The starting design was a 70-residue helical minibinder set against human ubiquitin-conjugating enzyme E2 R1. Its third helix lay across the target and made most of the contacts, with a little support from the first.

Target sequence: MARPLVPSSQKALLLELKGLQEEPVEGFRVTLVDEGDLYNWEVAIFGPPNTYYEGGYFKARLKFPIDYPYSPPAFRFLTKMWHPNIYETGDVCISILHPPVDDPQSGELPSERWNPTQNVRTILLSVISLLNEPNTFSPANVDASVMYRKWKESKGKDREYTDIIRKQVLGTKVDAERDGVKVPTTLAEYCVKTKAPAPDEGSDLFYDDYYEDGEVEEEADSCFGDDEDDSGTEES

Starting binder: QTKESLEALSRREALRAAAQPFDDGMRILDAAEAQLRERATTPELRTAADELVFRVDIFREYLRRRHAAQ

Backbone model:
């Protein structure tokens, strides 16, 4: 009987989950949907300050294949999103999440597709970057893409796109209240939340992570240099 | 000499290896593993390097699968 792939994928996922909970990506918290299932993660995403997503509380799922990390996971928003690269189903369309299969009709270079240098950390960073920098070449939502282009070409004077985003952000307050989550609204709050919960065995990893915002401000300044905080909110 | 610098090294060399013919790519991954171990000068860095070497092994298998599909 051949050795199953499960030990490799389980080890990779366990190491990534542990690392992300000890040293979270700023603005993200990850937990398992079910404690015994490493292949389904819930992701809480806080909108970066000084962007149109500021104050937002977004929920998503990562579903991993049994042969991870040789194949990509699926990333799907549960929160309703209005974005050129997010389907109405919530599925996110970015090249790094596409299988490493040669498909000349896709218009994607093979080097742009999934490879095992990607991991959950790089996926989360790519997702937050995509929110502020839509790709209009192959939109998953054509209407959102048209609105985004009008906003961009008008240098922010056409507000239809950003008004929809701000309305959706405000709508996430109900979800934040339901989950008992305080959403960071300043850069200092956003960056300080990266401190992992105390490492104790037997504690639930997903709830303790959410309740530790507002702690020490050791890396507040570094968030402005990150790739996901290139705010298109400024009119030039 | 930081965990982040070891992660950056590992990712950069894996991408460089993927851009080469198979045998050269495998040599790049072997060199990357050696660099990770050499730079891991503290116990915390050695733990990080061991985890990154696991990822280097994954990338070797990825390159083997890609090579076999050619």
């Amino acid at each position: 009987m051949a050795r199953p792939l499960v030990p490799s994928s389980q080890k990779a996922l366990l190491l990534e989950l542990k690392g992300l909970q000890e040293e979270p990506v700023e603005g993200f918290r990850v937990t398992l949907v079910d404690e015994g299932d490493l292949y389904n993660w819930e992701v809480a995403i806080f909108g970066p300050p000084n962007t149109y997503y500021e104050g937002g509380y977004f929920k998503a799922r990562l579903k991993f294949p049994i042969d991870y990390p040789y194949s990509p996971p699926a990333f799907r928003f549960l929160t309703k999103m209005w974005h050129p690269n997010i389907y109405e189903t919530g599925d996110v369309c970015i090249s790094i999440l596409h299988p490493p299969v040669d498909d000349p009709q896709s218009g994607e270079l093979p080097s742009e597709r999934w490879n095992p240098t990607q991991n959950v950390r790089t996926i989360l960073l790519s997702v937050i970057s995509l929110l502020n920098e839509p790709n209009t070449f192959s939109p998953a939502n054509v209407d959102a893409s048209v609105m985004y282009r009008k906003w961009k070409e008008s240098k922010g004077k056409d507000r239809e796109y950003t008004d929809i985003i701000r309305k959706q952000v405000l709508g996430t307050k109900v979800d934040a209240e339901r989950d008992g989550v305080k959403v960071p609204t300043t850069l200092a709050e956003y960056c300080v939340k990266t401190k992992a919960p105390a490492p104790d065995e037997g504690s639930d990893l997903f709830y303790d992570d959410y309740y530790e915002d507002g702690e020490v401000e050791e890396e507040a300044d570094s968030c402005f240099g990150d790739d996901e905080d290139d705010s298109g909110t400024e009119e030039s | 000499q930081t965990k982040e610098s070891l992660e950056a090294l590992s990712r950069r060399e894996a991408l460089r290896a993927a851009a080469q013919p198979f045998d050269d790519g495998m040599r790049i991954l072997d060199a990357a593993e050696a660099q990770l171990r050499e730079r891991a000068t503290t116990p915390e860095l050695r733990t990080a390097a061991d985890e990154l070497v696991f990822r280097v092994d994954i990338f070797r298998e990825y390159l083997r699968r890609r090579h076999a599909a050619q």

On helix 3, binder E51 and F54 rested against a target helix, both touching its L15 and F54 also its K11 and A12. Binder R55 formed a salt bridge with target E16 and hydrogen bonds to the backbone of P116 and Q118. Binder I58, F59, E61, Y62 and R65 together covered the target loops bearing P69, Y70 and N115 to T117. From helix 1, binder K3 paired with target E23, and binder L15 leaned on target T117.

All structures and binding outcomes described here were computed, not measured. Each trial was compared with the reference, the best design up to that point.

## Trial 1: K3→P, R11→L, E51→V, R65→A

K3→P, R11→L, E51→V and R65→A together sent predicted binding sharply downward. Proline gave up the salt bridge with target E23, and alanine scarcely reached target Y70. Leucine settled on target T117 and S236. Valine spread over target K11, A12 and L15, but in the shifted pose binder F54 lost K11 and L15. The new nonpolar contacts apparently did not repay these losses, though no single edit could be blamed. All were discarded.

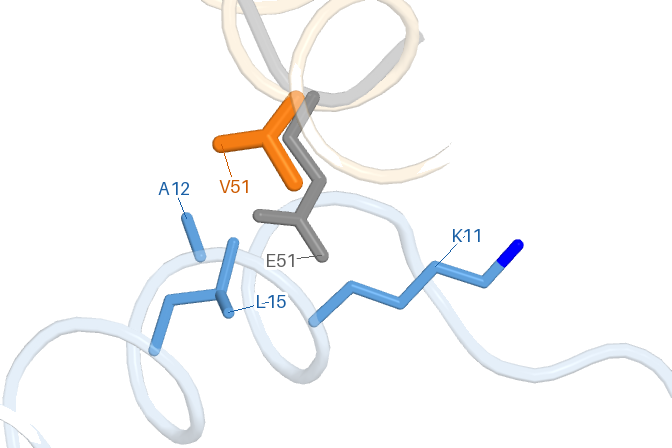
E51→V beside target K11, A12 and L15, with the old side chain in gray overlaid on the new pose, the new one in orange and target residues in blue. Here and below, any dashes link polar atoms that lie close in one sampled model; a bond that most other predictions lack is treated as absent in the text.

## Trial 2: R11→T, R55→V, F59→Q, E61→Y

Computationally, the binder carrying R11→T, R55→V, F59→Q and E61→Y bound far less favorably than the reference and was dropped. It could not be placed reliably on the target, so its contacts were unknown. Valine lacked the charge and hydrogen-bond donors of binder R55, and glutamine lacked the ring that binder F59 had laid on target P116 and T117. Either loss might have undermined the interface.

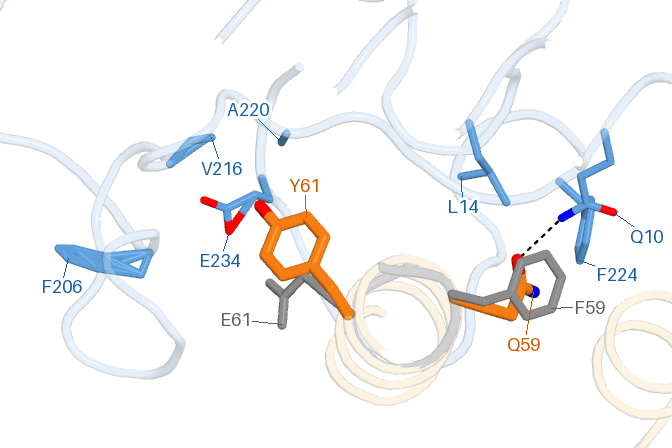
E61→Y and F59→Q, with the old binder overlaid and target Q10, L14, F206 and F224 among the residues drawn.

## Trial 3: E61→M

In predicted binding, the E61→M variant was impaired, and it was set aside. Methionine kept the contact with target Y70 and added the acidic E212, D213 and E215. The pose shifted, however, and binder I58 left target P116. These contacts did not clearly explain the decline.

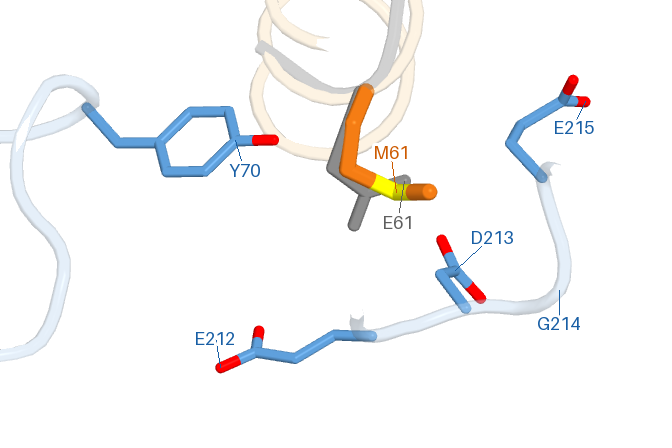
E61→M near target Y70 and E212 to E215, with the old binder overlaid.

## Trial 4: I58→M

For I58→M, the predicted direction of binding was probably downward. Isoleucine had sat among target P69, Y70 and P116, spanning both loops. Methionine kept P69 but turned toward P7 and A12. As the pose moved, binder R55 lost its bonds to target E16 and the P116 backbone. A compact, branched side chain may have fitted this recess better than a flexible one, and isoleucine stayed.

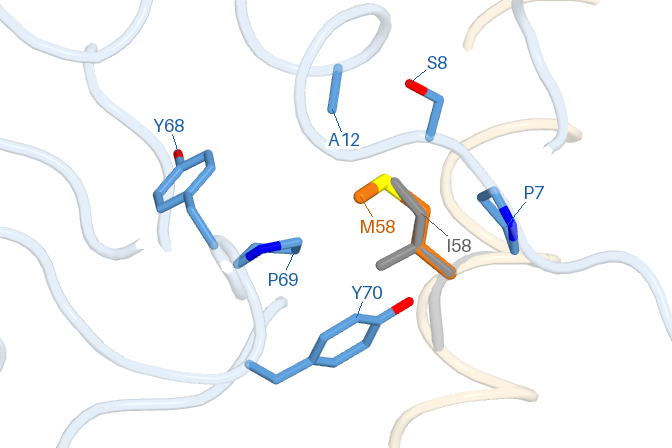
I58→M among target P7, A12, P69 and Y70, with the old binder overlaid.

## Trial 5: E61→Y

The binder carrying E61→Y alone was computed to bind comparably to the reference. Tyrosine exchanged target Y70 for V6 and P7, while binder I58 slipped off target Y70 and P116. The edit was not kept, but its neutrality suggested that the large decline in trial 2 had involved the other edits.

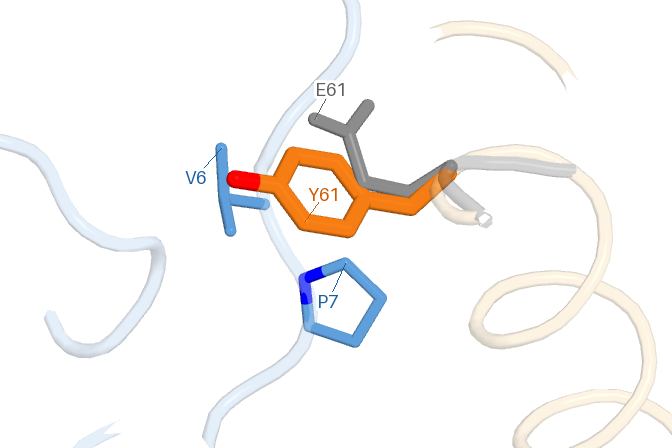
E61→Y beside target V6 and P7, with the old binder overlaid.

## Trial 6: L15→N

The L15→N variant was essentially unchanged in modelled binding. Binder L15 had rested on target T117, which asparagine only grazed. Elsewhere, binder E51 gained a salt bridge with target K18, and binder I58 lost target P116. The leucine contact seemed dispensable, but the reference stood.

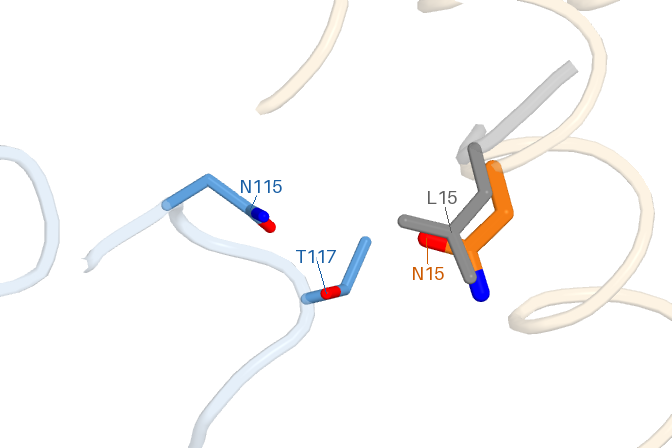
Binder L15→N near target N115 and T117.

## Trial 7: A14→S

A14→S moved predicted binding upward, and this variant became the reference. Serine, like alanine, only brushed target T117, although the pose shifted. A small hydroxyl group could plausibly suit the polar rim of an interface, but no new hydrogen bond appeared, and the contacts left the gain unexplained.

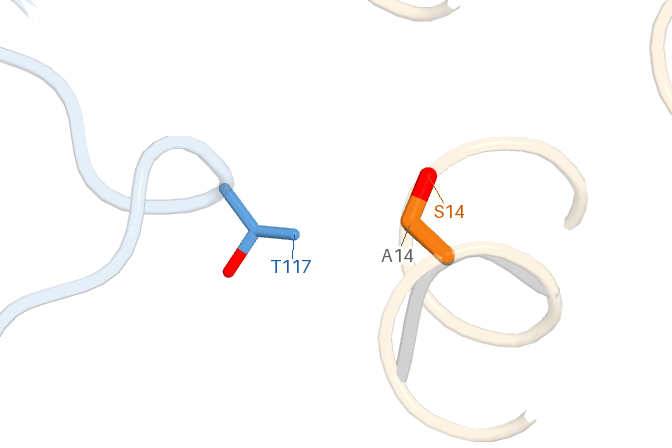
A14→S beside target T117, with the old binder overlaid.

## Trial 8: Q1→R, K3→Y, E4→N, R65→I

With Q1→R, K3→Y, E4→N and R65→I, the binder was predicted to bind much less favorably than the reference. The new arginine paired with target E235, and asparagine removed a negative charge near target E23. Yet neither tyrosine nor isoleucine held a lasting contact, so position 65 no longer covered target Y70. Binder R55 also lost target E16, and binder Y62 lost target N115. Like trial 1, this rejected set replaced both K3 and R65 of the binder, implicating them without isolating either.

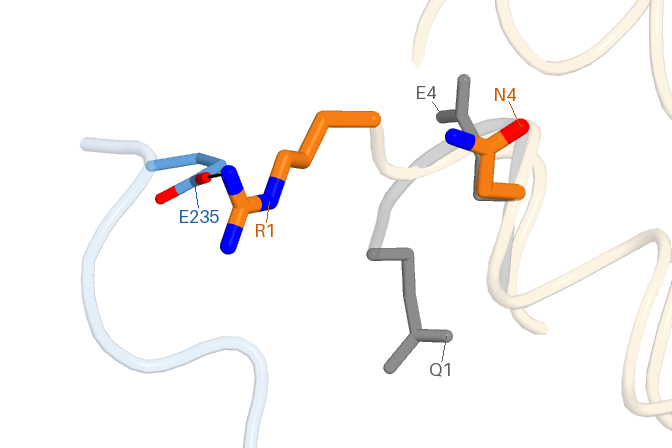
Q1→R and E4→N with target E235, the old binder overlaid.

## Trial 9: E4→R, L15→Y, F54→W, R55→Q

The variant with E4→R, L15→Y, F54→W and R55→Q was severely impaired in computed binding and was not retained. It adopted a different pose. Tryptophan left the target helix that phenylalanine had covered, lying instead on P4 to P7, L205 and Y207. Glutamine bonded to target E218 in place of the links to E16, P116 and Q118. The new arginine paired with target E201 and tyrosine bonded to T117 and Q118, but these gains seemingly could not offset the displacement of helix 3.

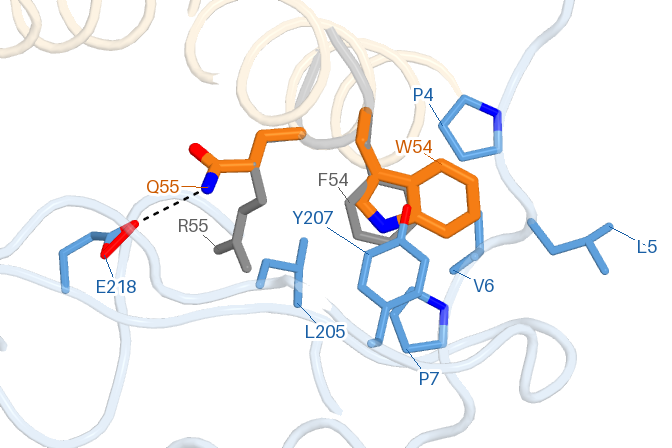
F54→W and R55→Q with target P4 to P7, L205, Y207 and E218, the old binder overlaid.

## Trial 10: F22→Y

F22→Y moved predicted binding in neither direction and was left behind. This helix 2 position had made no consistent contact, and tyrosine merely skimmed target S236. In the shifted pose, binder R11 gained a hydrogen bond to target T117 while binder R55 lost its bonds to target E16 and P116, changes that may have roughly cancelled.

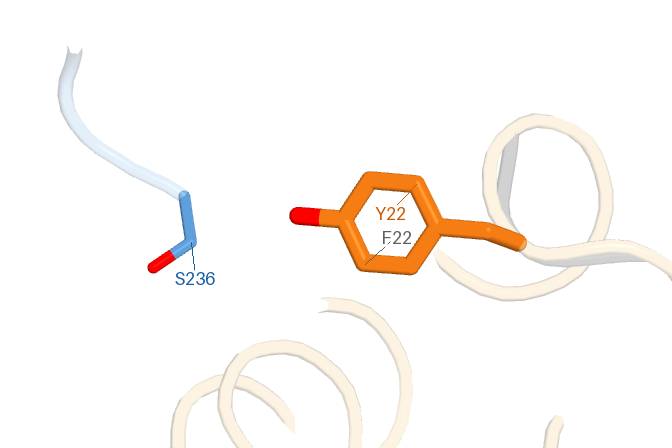
F22→Y near target S236, with the old binder overlaid.

## Trial 11: Y62→F

Computationally, the binder carrying Y62→F bound more favorably than the reference and replaced it, with S14 retained. Phenylalanine kept target Y70, N115 and P116 and also reached P100. Removing the hydroxyl probably let the ring settle better among the target's prolines and tyrosine, whose rings offered largely nonpolar surfaces. The accompanying shift also separated binder E4 from the like charge of target E23, while giving up some contact with target K11 and L15.

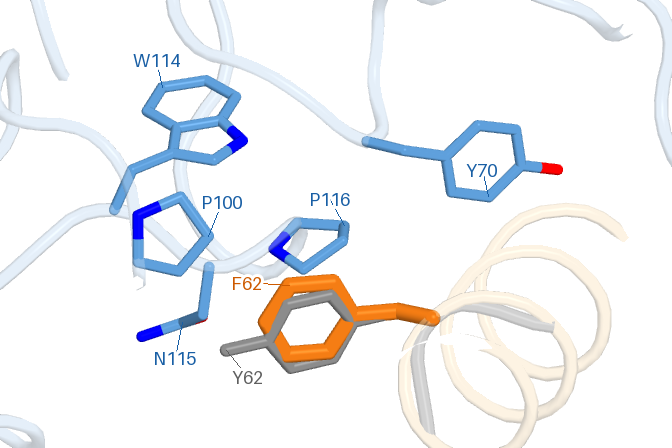
Y62→F among target Y70, P100, W114, N115 and P116, with the old binder overlaid.

## Trial 12: T47→K

Expected binding of the T47→K variant was about unchanged, so the reference remained. Threonine had held no contact, and lysine came only lightly against target G202 and Y207. Binder D50 gained target Y207 as binder F54 and D57 lost target Y210 and Y211, respectively, which looked like an even exchange at the periphery.

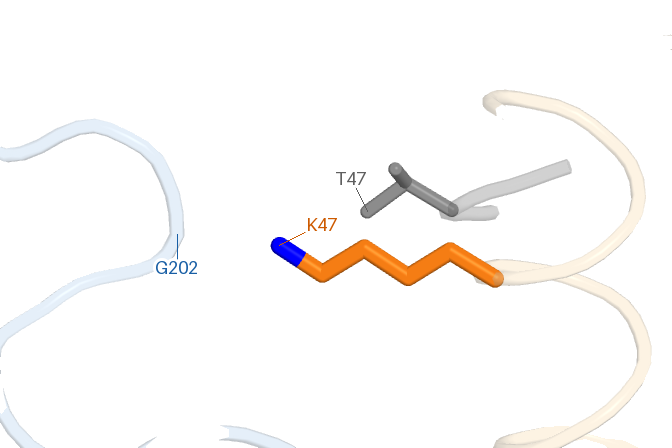
T47→K near target G202.

## Trial 13: A8→E

A8→E gave predicted binding no clear push either way and was not adopted. Neither side chain engaged the target, which probably explained the tolerance. Gains elsewhere, including a salt bridge between binder R65 and target E217, brought no evident benefit.

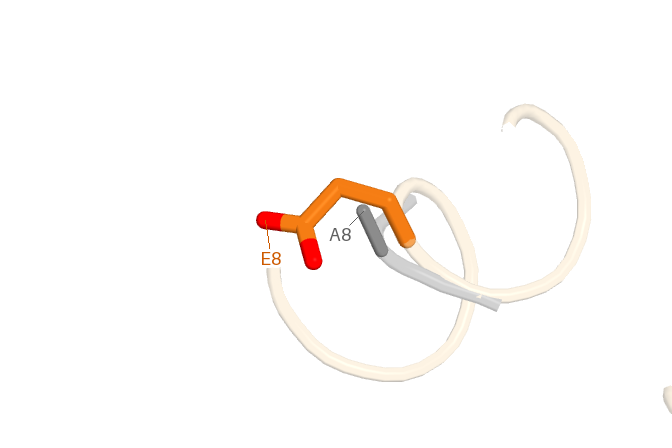
A8→E, with no target residue close enough to be drawn.

## Trial 14: S10→Y, R46→K, T47→K, F62→W

The binder carrying S10→Y, R46→K, T47→K and F62→W was modelled to bind more favorably than the reference and took its place. Where serine had made no stable contact, tyrosine lay on target T117 and hydrogen-bonded to the P116 backbone. Tryptophan presented a broader ring to the same target Y70, P100, N115 and P116, and binder R55 regained its bond to the P116 backbone. Binder K46 stayed clear of the target, and K47, neutral when tried alone, sat near the like charge of target K18. The aromatic edits were the likelier contributors, but neither was tested separately.

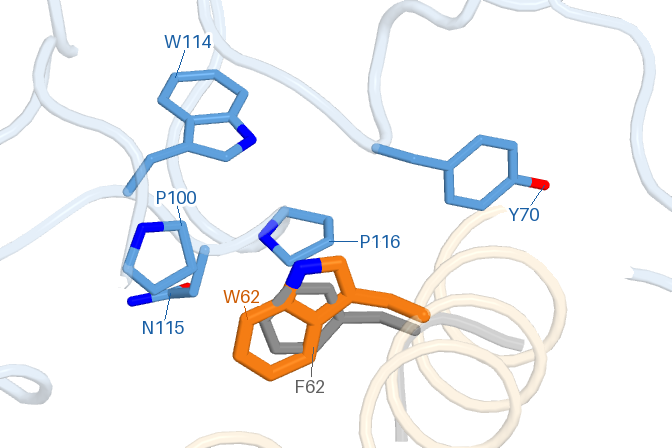
F62→W among target Y70, P100, W114, N115 and P116.

## Trial 15: A68→E

The A68→E variant was effectively unchanged in predicted binding and was not carried forward. Near the end of helix 3, neither alanine nor glutamate held on to the target. Binder D50 approached the like charge of target D204, and binder R55 lost its bond to the target P116 backbone, at no apparent cost.

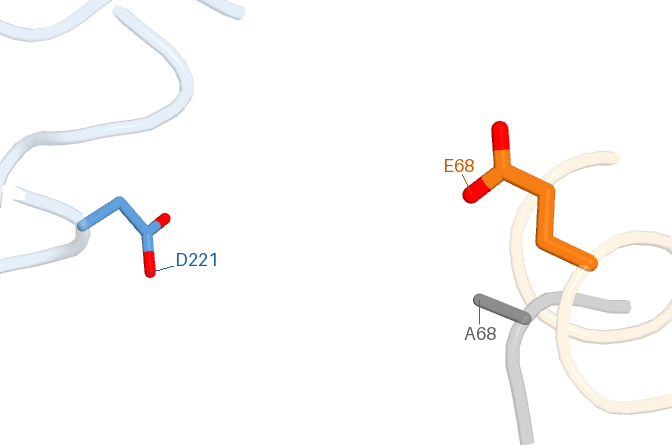
A68→E with target D221.

## The final design and the target's preferences

The best design came from trial 14 and was predicted to bind far better than the start. It carried S10→Y, A14→S, R46→K, T47→K and Y62→W, the last by way of phenylalanine.

Final binder: QTKESLEALYRRESLRAAAQPFDDGMRILDAAEAQLRERATTPELKKAADELVFRVDIFREWLRRRHAAQ

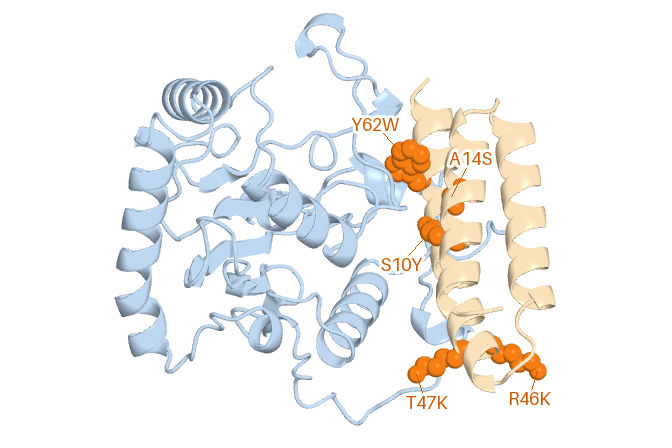
The final complex, with the target in pale blue, the binder in pale orange and the side chains that differ from the start as orange spheres.

The predictions favored a binder that kept helix 3 seated across target Y70 and the loop around P116 and T117. That meant phenylalanine at binder position 54 against target A12 and L15, probably a branched isoleucine at 58 between the loops, and phenylalanine at 59 over P116 and T117. Binder R55 supplied hydrogen bonds to the target backbone, and binder R65 covered target Y70. Positions 54, 55, 59 and 65 were only edited in groups, so their individual importance remained an inference.

The clearest preference was at binder position 62, for an aromatic ring without a hydroxyl that reached target P100. On helix 1, the predictions favored serine at 14 and, as part of a group, tyrosine at 10 against target P116 and T117. They disfavored methionine at 61 and probably at 58, along with every combination that removed binder R55 or R65. New salt bridges to the target's acidic tail did not rescue a disrupted central interface, and glutamates placed away from the target offered no predicted gain.